The target was a DUF2272 domain-containing protein from Alphaproteobacteria.

Target sequence: MTIFTEKLAQICLAEYARWDNGAGRETQGNINNLTGRTVQGGIRPAWSSAFVSFCIRKAGAGTKFKYSQAHCHYIDAAMKASAGTNAGYGYRAMKPAAYTPKVGDIICGGREYAKTYDYDQAKMIYQADSFYPSHGDIVIEVTTTHAITIGGNIIHNVDRKKLSLDGNGRLLPRKDGSKSYPWIAVLACEI

Starting minibinder sequence: MKKKFKKKFEEIKDRLPRYLRIMAEMMIELLEEESSSESDELSEDEEEWISSVLRELQEYAEQ

Co-folded model of the target and the binder:
């Protein structure tokens, strides 16, 4: 725990509380109407990445983070840093199976058509300078069995998640019913 | 630059639905940090990001 990661976790918790601990059902109804499956293409506050960027900026990351409305932009920046071409960046992209999340890290996965993307596929996409739909959540607590995260969510505004870890403290794949999907990366905080 | 963006968010926030107004208020709060010549400036990435947030919210305010 650094001063930065401690402050970041506190900021995330404060925002979770501001958004009624994810229990804002009246705003959920309005968000569903605005972003609803049938009108999704016409309503698009890309707010979940703005939420991550807000928290990190407020915690004091300064120029060490790629603030963006798109999660893939700050993931790409961390992958470049891991490859040695963005040396001042505050985050490094780590393969989920080879790294144990810590408080202040960002856990990232693909969405929509990118739901099956792993680290290597996301790396290929950024090298082709292409967009992919993704999502990142900030780690605020780690136990022997779970990483607890806070992130933006169109349905719940701000959402707290409990993500399973294996016996070595590495992320288990995401579940969607009987199907499993990989994570793309854990962005290791070096601030 | 911070004061300019802050003013723009303040001008539109009351025309936004509640969840977007909260986002505008978060941006205003972020832009109210204590002044110094360095803390009053925004990096290129920050400026691009904040400008993008503002543009998106302005679209909603004009609906």
């Amino acid at each position: 725990m650094t001063i930065f990661t401690e402050k970041l976790a506190q900021i995330c918790l404060a925002e979770y509380a501001r958004w009624d601990n994810g229990a804002g059902r009246e705003t959920q109804g309005n968000i569903n109407n605005l972003t609803g499956r049938t009108v999704q293409g016409g309503i698009r506050p890309a707010w979940s990445s703005a939420f991550v960027s807000f928290c990190i900026r407020k915690a004091g990351a300064g120029t060490k983070f790629k603030y963006s409305q798109a999660h893939c932009h700050y993931i790409d920046a961390a992958m470049k840093a891991s490859a040695g071409t963005n040396a001042g960046y505050g985050y490094r992209a780590m393969k989920p199976a080879a790294y144990t999340p810590k408080v202040g890290d960002i856990i990232c996965g693909g969405r929509e058509y990118a739901k099956t993307y792993d680290y290597d596929q996301a790396k290929m996409i950024y090298q082709a300078d292409s967009f992919y739909p993704s999502h990142g959540d900030i780690v605020i607590e780690v136990t022997t069995t779970h990483a607890i995260t806070i992130g933006g969510n169109i349905i719940h505004n701000v959402d707290r998640k409990k993500l399973s870890l294996d016996g070595n403290g590495r992320l288990l794949p995401r579940k969607d019913g009987s199907k499993s999907y990989p994570w793309i990366a854990v962005l290791a905080c070096e601030i | 630059m911070k004061k300019k963006f802050k003013k723009k968010f303040e001008e539109i926030k009351d025309r936004l639905p509640r969840y977007l107004r909260i986002m505008a208020e978060m941006m205003i709060e972020l832009l109210e940090e204590e002044s110094s010549s360095e803390s009053d400036e925004l990096s290129e990435d920050e400026e691009e990001w904040i400008s993008s947030v503002l543009r998106e919210l302005q679209e909603y305010a004009e609906q």

All the structures here, and all the effects on binding, came from computational prediction rather than from experiments.

The first mutant, M23W+E46K, was predicted to bind far more weakly than the starting design, which remained the baseline. In helix 2 of the binder, M23 had rested against target W47, while in helix 3, E46 had lain against target Y67 and formed a salt bridge with target R57. The mutant could not be placed reliably on the target. Tryptophan may have been too bulky, and lysine would have faced a like charge, but either edit could have been responsible.

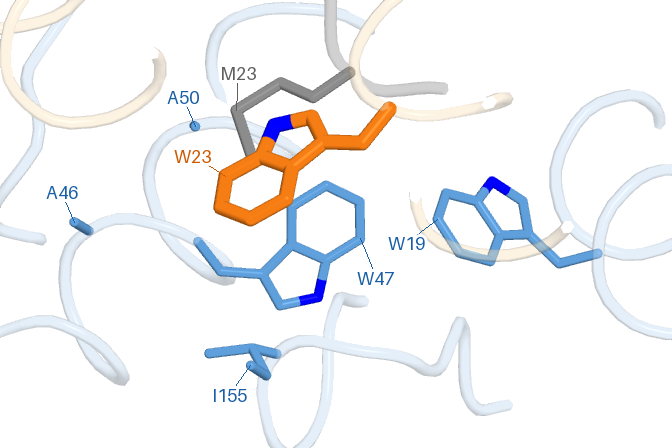
M23W is shown near target W19, W47 and A50, with the old side chain gray, the new one orange and target residues blue. Throughout, dashed lines are the polar contacts of just the one model drawn; some don't hold up in repeat predictions, and the text doesn't count them.

L30F+Q63V was also predicted to be strongly deleterious and was dropped. Binder L30, in helix 2, had nestled against target F54, R57 and K58, whereas Q63, at the binder's C-terminus, had no lasting contact. Again, no trustworthy bound arrangement emerged. The likelier explanation was that a rigid aromatic ring did not fit where leucine had.

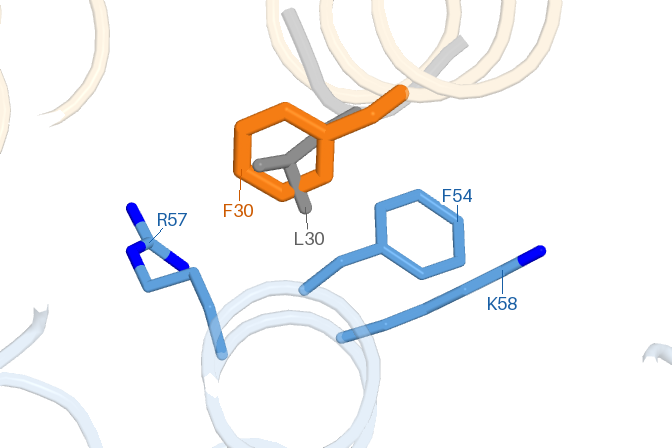
L30F is shown with target F54, R57 and K58.

With M26L+E56N, predicted binding was essentially unchanged, so the baseline stayed. Leucine at binder position 26, in helix 2, kept methionine's contacts with target W19 and F54 but lost F51. In helix 3, E56 had leaned on target P45 and hydrogen-bonded to target Q69, and asparagine only grazed them. Binder W49 also let go of Q69, but binder S52 gained a hydrogen bond to it, perhaps compensating.

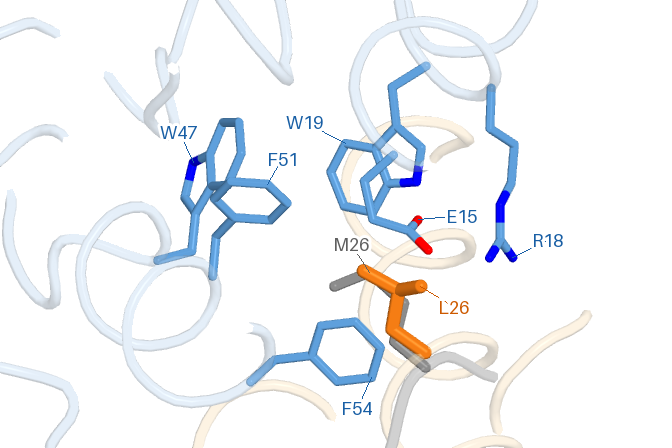
M26L is shown with target W19, F51 and F54.

S43D+E56S was likewise predicted to be neutral and was not kept. Binder loop position 43 only brushed target T63, whether as serine or aspartate. Serine at 56 gave up the contact with target P45 but still hydrogen-bonded to target Q69, where binder S52 again took over from W49. Apparently Q69 could accept several polar partners.

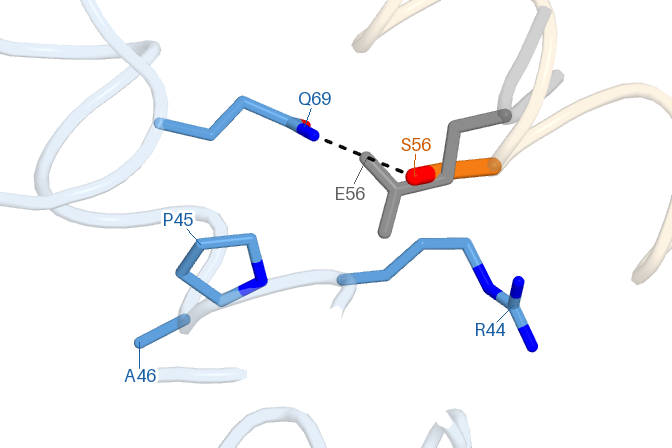
E56S is shown with target R44, P45 and Q69.

Next came E25I+W49F, which was predicted to bind more tightly and became the baseline. In binder helix 3, W49 had contacted target S53, F54, Y67, S68 and Q69. Phenylalanine lost F54 and the hydrogen bond to Q69, but reached target A50, suggesting that the smaller ring sat more comfortably. In helix 2, position 25 went from no regular contact to lightly touching target R18, and removing its negative charge may have helped too. Nearby, binder M23 gained target W19, and binder Y19 shifted from target L34 to G24.

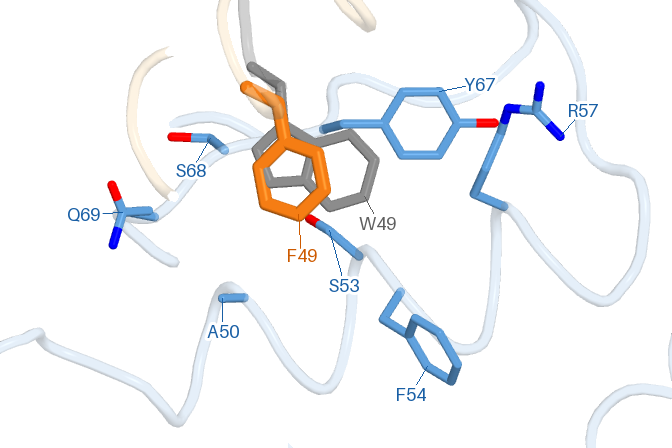
W49F is shown with target A50, S53, F54, Y67, S68 and Q69.

E34D+E56D was predicted to be beneficial, and both edits were carried forward. Each shortened an acidic side chain by one carbon. In the binder loop after helix 2, E34 had had no stable partner, but D34 formed a salt bridge with target R57. By now, E56 paired with target R44 as well as contacting P45 and Q69. Aspartate preserved all of this and also nestled against R44. The shorter side chains may have held their charges more firmly beside the arginines.

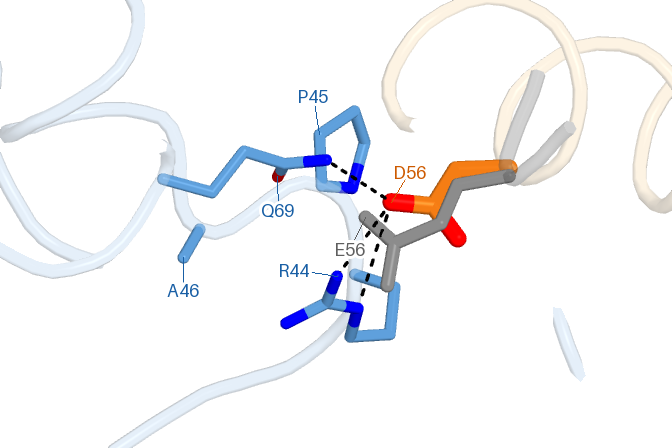
E56D is shown with target R44, P45 and Q69.

For E48R+V53A, the prediction was much weaker binding, and the baseline stood. Both positions lay in binder helix 3. E48 had only skimmed target K66, but arginine put a positive charge near that lysine. V53 had pressed against target Q69, which alanine scarcely reached, and binder D56 lost its hydrogen bond to Q69. Repulsion and lost packing were both plausible causes, and new contacts from binder P17 and L20 did not make up for the change.

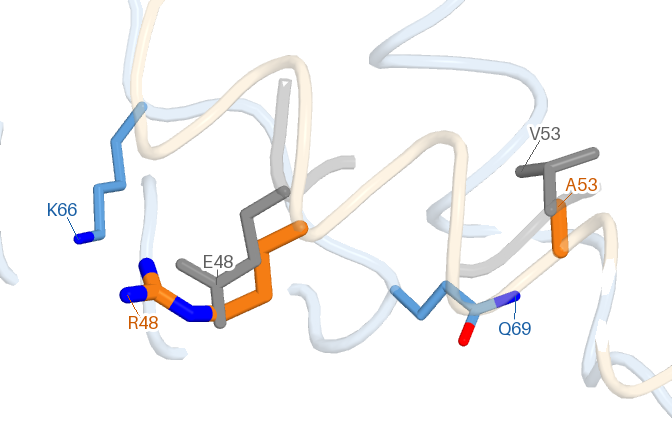
V53A and E48R are shown with target Q69 and K66.

E46Q+D56E was predicted to be highly deleterious and was set aside. Glutamine at binder position 46 still lay against target R57 and Y67, and added a hydrogen bond to the backbone of target G62, but without a charge it lost the salt bridge to R57. Glutamate at 56 kept its salt bridge to target R44 and gained a hydrogen bond to the backbone of target A46, though it fitted less closely against R44. The missing charge at 46 was the stronger suspect, but it was not tested alone.

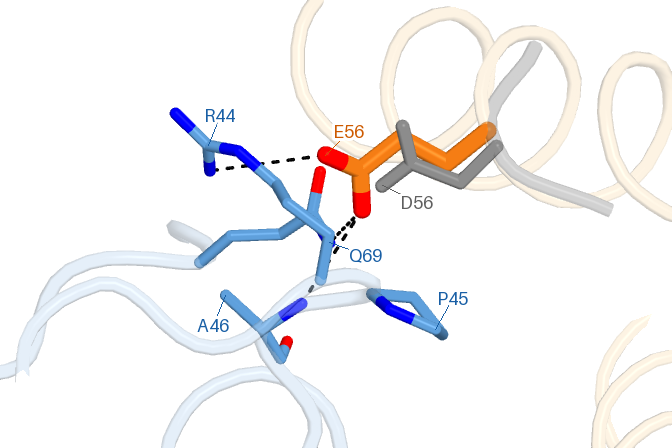
D56E is shown with target R44, P45, A46 and Q69.

The mutant E46H+R55L was predicted to bind much more weakly and was also discarded. Histidine preserved the packing against target R57 and Y67 but not the salt bridge. Position 55, in binder helix 3, had no persistent contact before or after. Binder D45 and F49 also loosened from target K66 and Q69, respectively. Every replacement of E46 had now accompanied a large predicted loss, suggesting that its negative charge mattered.

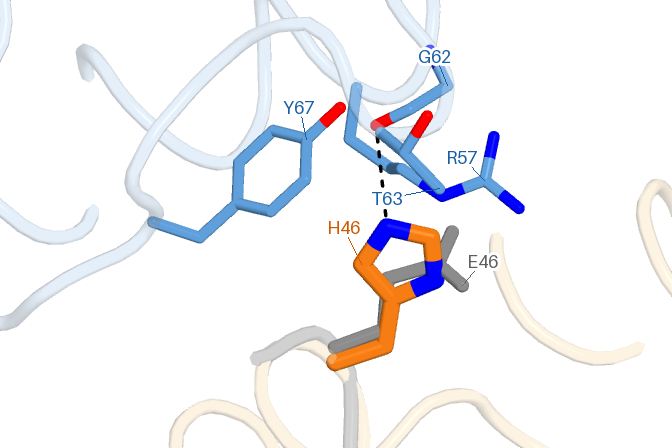
E46H is shown with target R57 and Y67.

A large drop in predicted binding followed E48D+R55N, so the baseline was retained. Aspartate at binder position 48 lost only a faint touch on target K66, and position 55 still had no partner, so the local contacts explained little. Farther away, binder R18 and Y19 lost their bonds to target D20, and Y19 left target W19 and touched I31. Aspartate and asparagine are relatively poor helix formers, and together they may have unsettled helix 3.

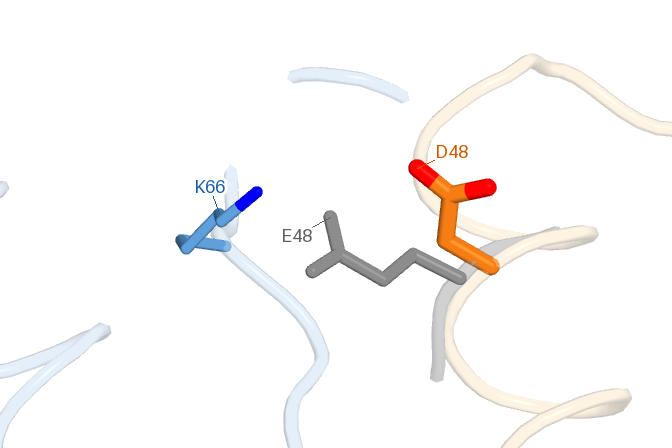
E48D is shown with target K66.

D45N+V53I was predicted to tighten binding and became the new baseline. In binder helix 3, D45 had formed a salt bridge with target K66. Asparagine gave that up but stayed against K66, added contact with target Y67 and hydrogen-bonded to its backbone. An amide can donate a hydrogen bond, which a charged aspartate cannot. Isoleucine at 53 kept valine's contact with target Q69 and may have covered it better, while binder F49 drew away from Q69. Neither edit could be credited separately.

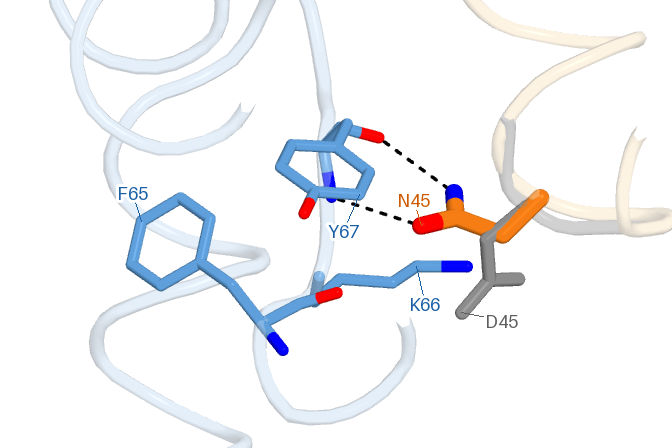
D45N is shown with target K66 and Y67.

L30I+F49I was predicted to be severely deleterious and went no further. Binder L30 had sat against target F54, R57 and K58, and binder F49 against target A50, S53, Y67 and S68. The mutant had no dependable position on the target. Both sites remained hydrophobic, so shape was probably the issue: isoleucine branches close to the backbone and lacks phenylalanine's flat face.

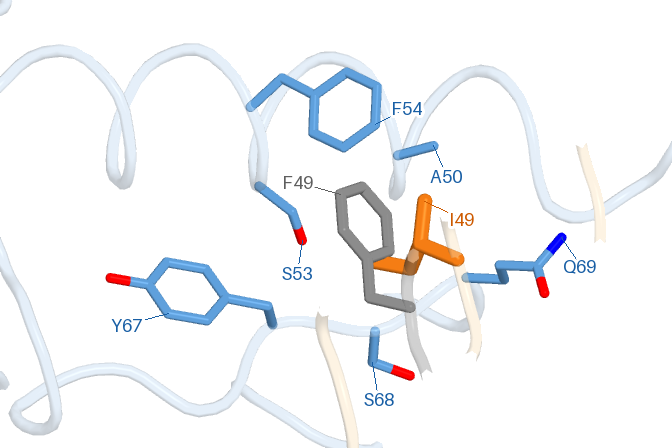
F49I is shown with target A50, S53, Y67 and S68.

Restoring the original glutamates with D34E+D56E was predicted to weaken binding, so the aspartates stayed. Binder E34 lost the salt bridge to target R57. Binder E56 held on to target P45 but lost R44 and Q69. The charges were identical, which again suggested that side-chain length mattered in at least one of these places.

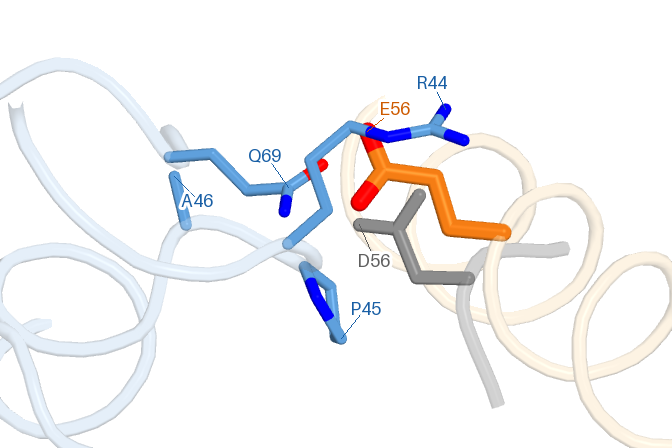
D56E is shown with target R44, P45 and Q69.

L20A+E29A, both in binder helix 2, was predicted to bind more weakly and was not adopted. L20 had just grazed target P45 and H156, while E29 had formed a salt bridge with target R18 despite lying near target E15. Neither alanine kept a regular contact. Binder R18 and Y19 also lost target D20, and Y19 lost target W19. Any relief of repulsion from E15 was apparently outweighed by these losses.

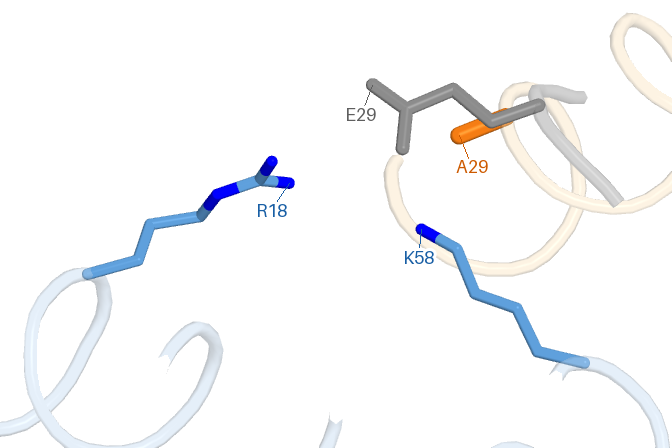
E29A is shown with target R18 and K58.

I25V+E33I, also in binder helix 2, was predicted to be neutral and left the baseline in place. Valine brushed target R18 as isoleucine had, and position 33 lost only a marginal contact with target K58. The salt bridge from binder D34 to target R57 disappeared without apparent cost, hinting that position 56 was the more important of the two aspartates.

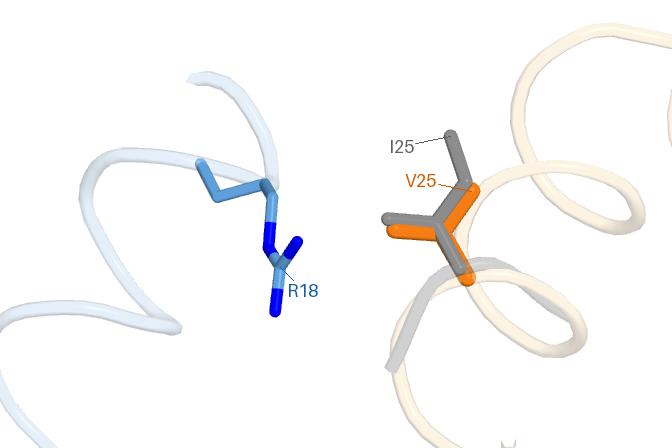
I25V is shown with target R18.

The best design therefore combined E25I+E34D+D45N+W49F+V53I+E56D, and it was predicted to bind far more tightly than the start, with a confidently modelled interface.

Final sequence: MKKKFKKKFEEIKDRLPRYLRIMAIMMIELLEEDSSSESDELSENEEEFISSILRDLQEYAEQ

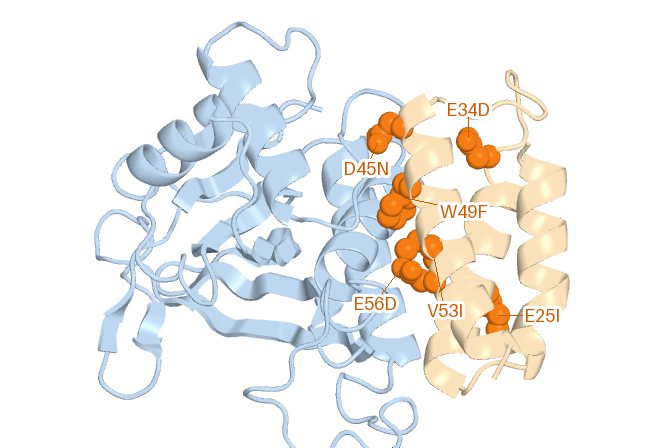
The final complex is shown with the target pale blue, the binder pale orange and the side chains that differ from the start as orange spheres.

So what did this target want? Because edits came in pairs, the lessons were inferences. In binder helix 2, the predictions favored hydrophobic I22, M23, M26 and L30 over the target surface formed by W19, W47, F51 and F54, with leucine tolerated at 26. In helix 3, they favored phenylalanine at 49 against target A50, S53, Y67 and S68, isoleucine at 53 against target Q69, and asparagine at 45 for the backbone of target Y67.

Around that core, they favored acidic binder residues facing target arginines: E46 and, less critically, D34 at R57, a short D56 at R44, and E29 at R18. Binder R18 and Y19 supplied bonds to target D20. They disfavored removing the charge at binder position 46, placing a positive charge near target K66, and shrinking binder residue 53. Larger rings at binder positions 23 or 30, isoleucine at 30 and 49 together, and poor helix formers at 48 and 55 also accompanied large predicted losses.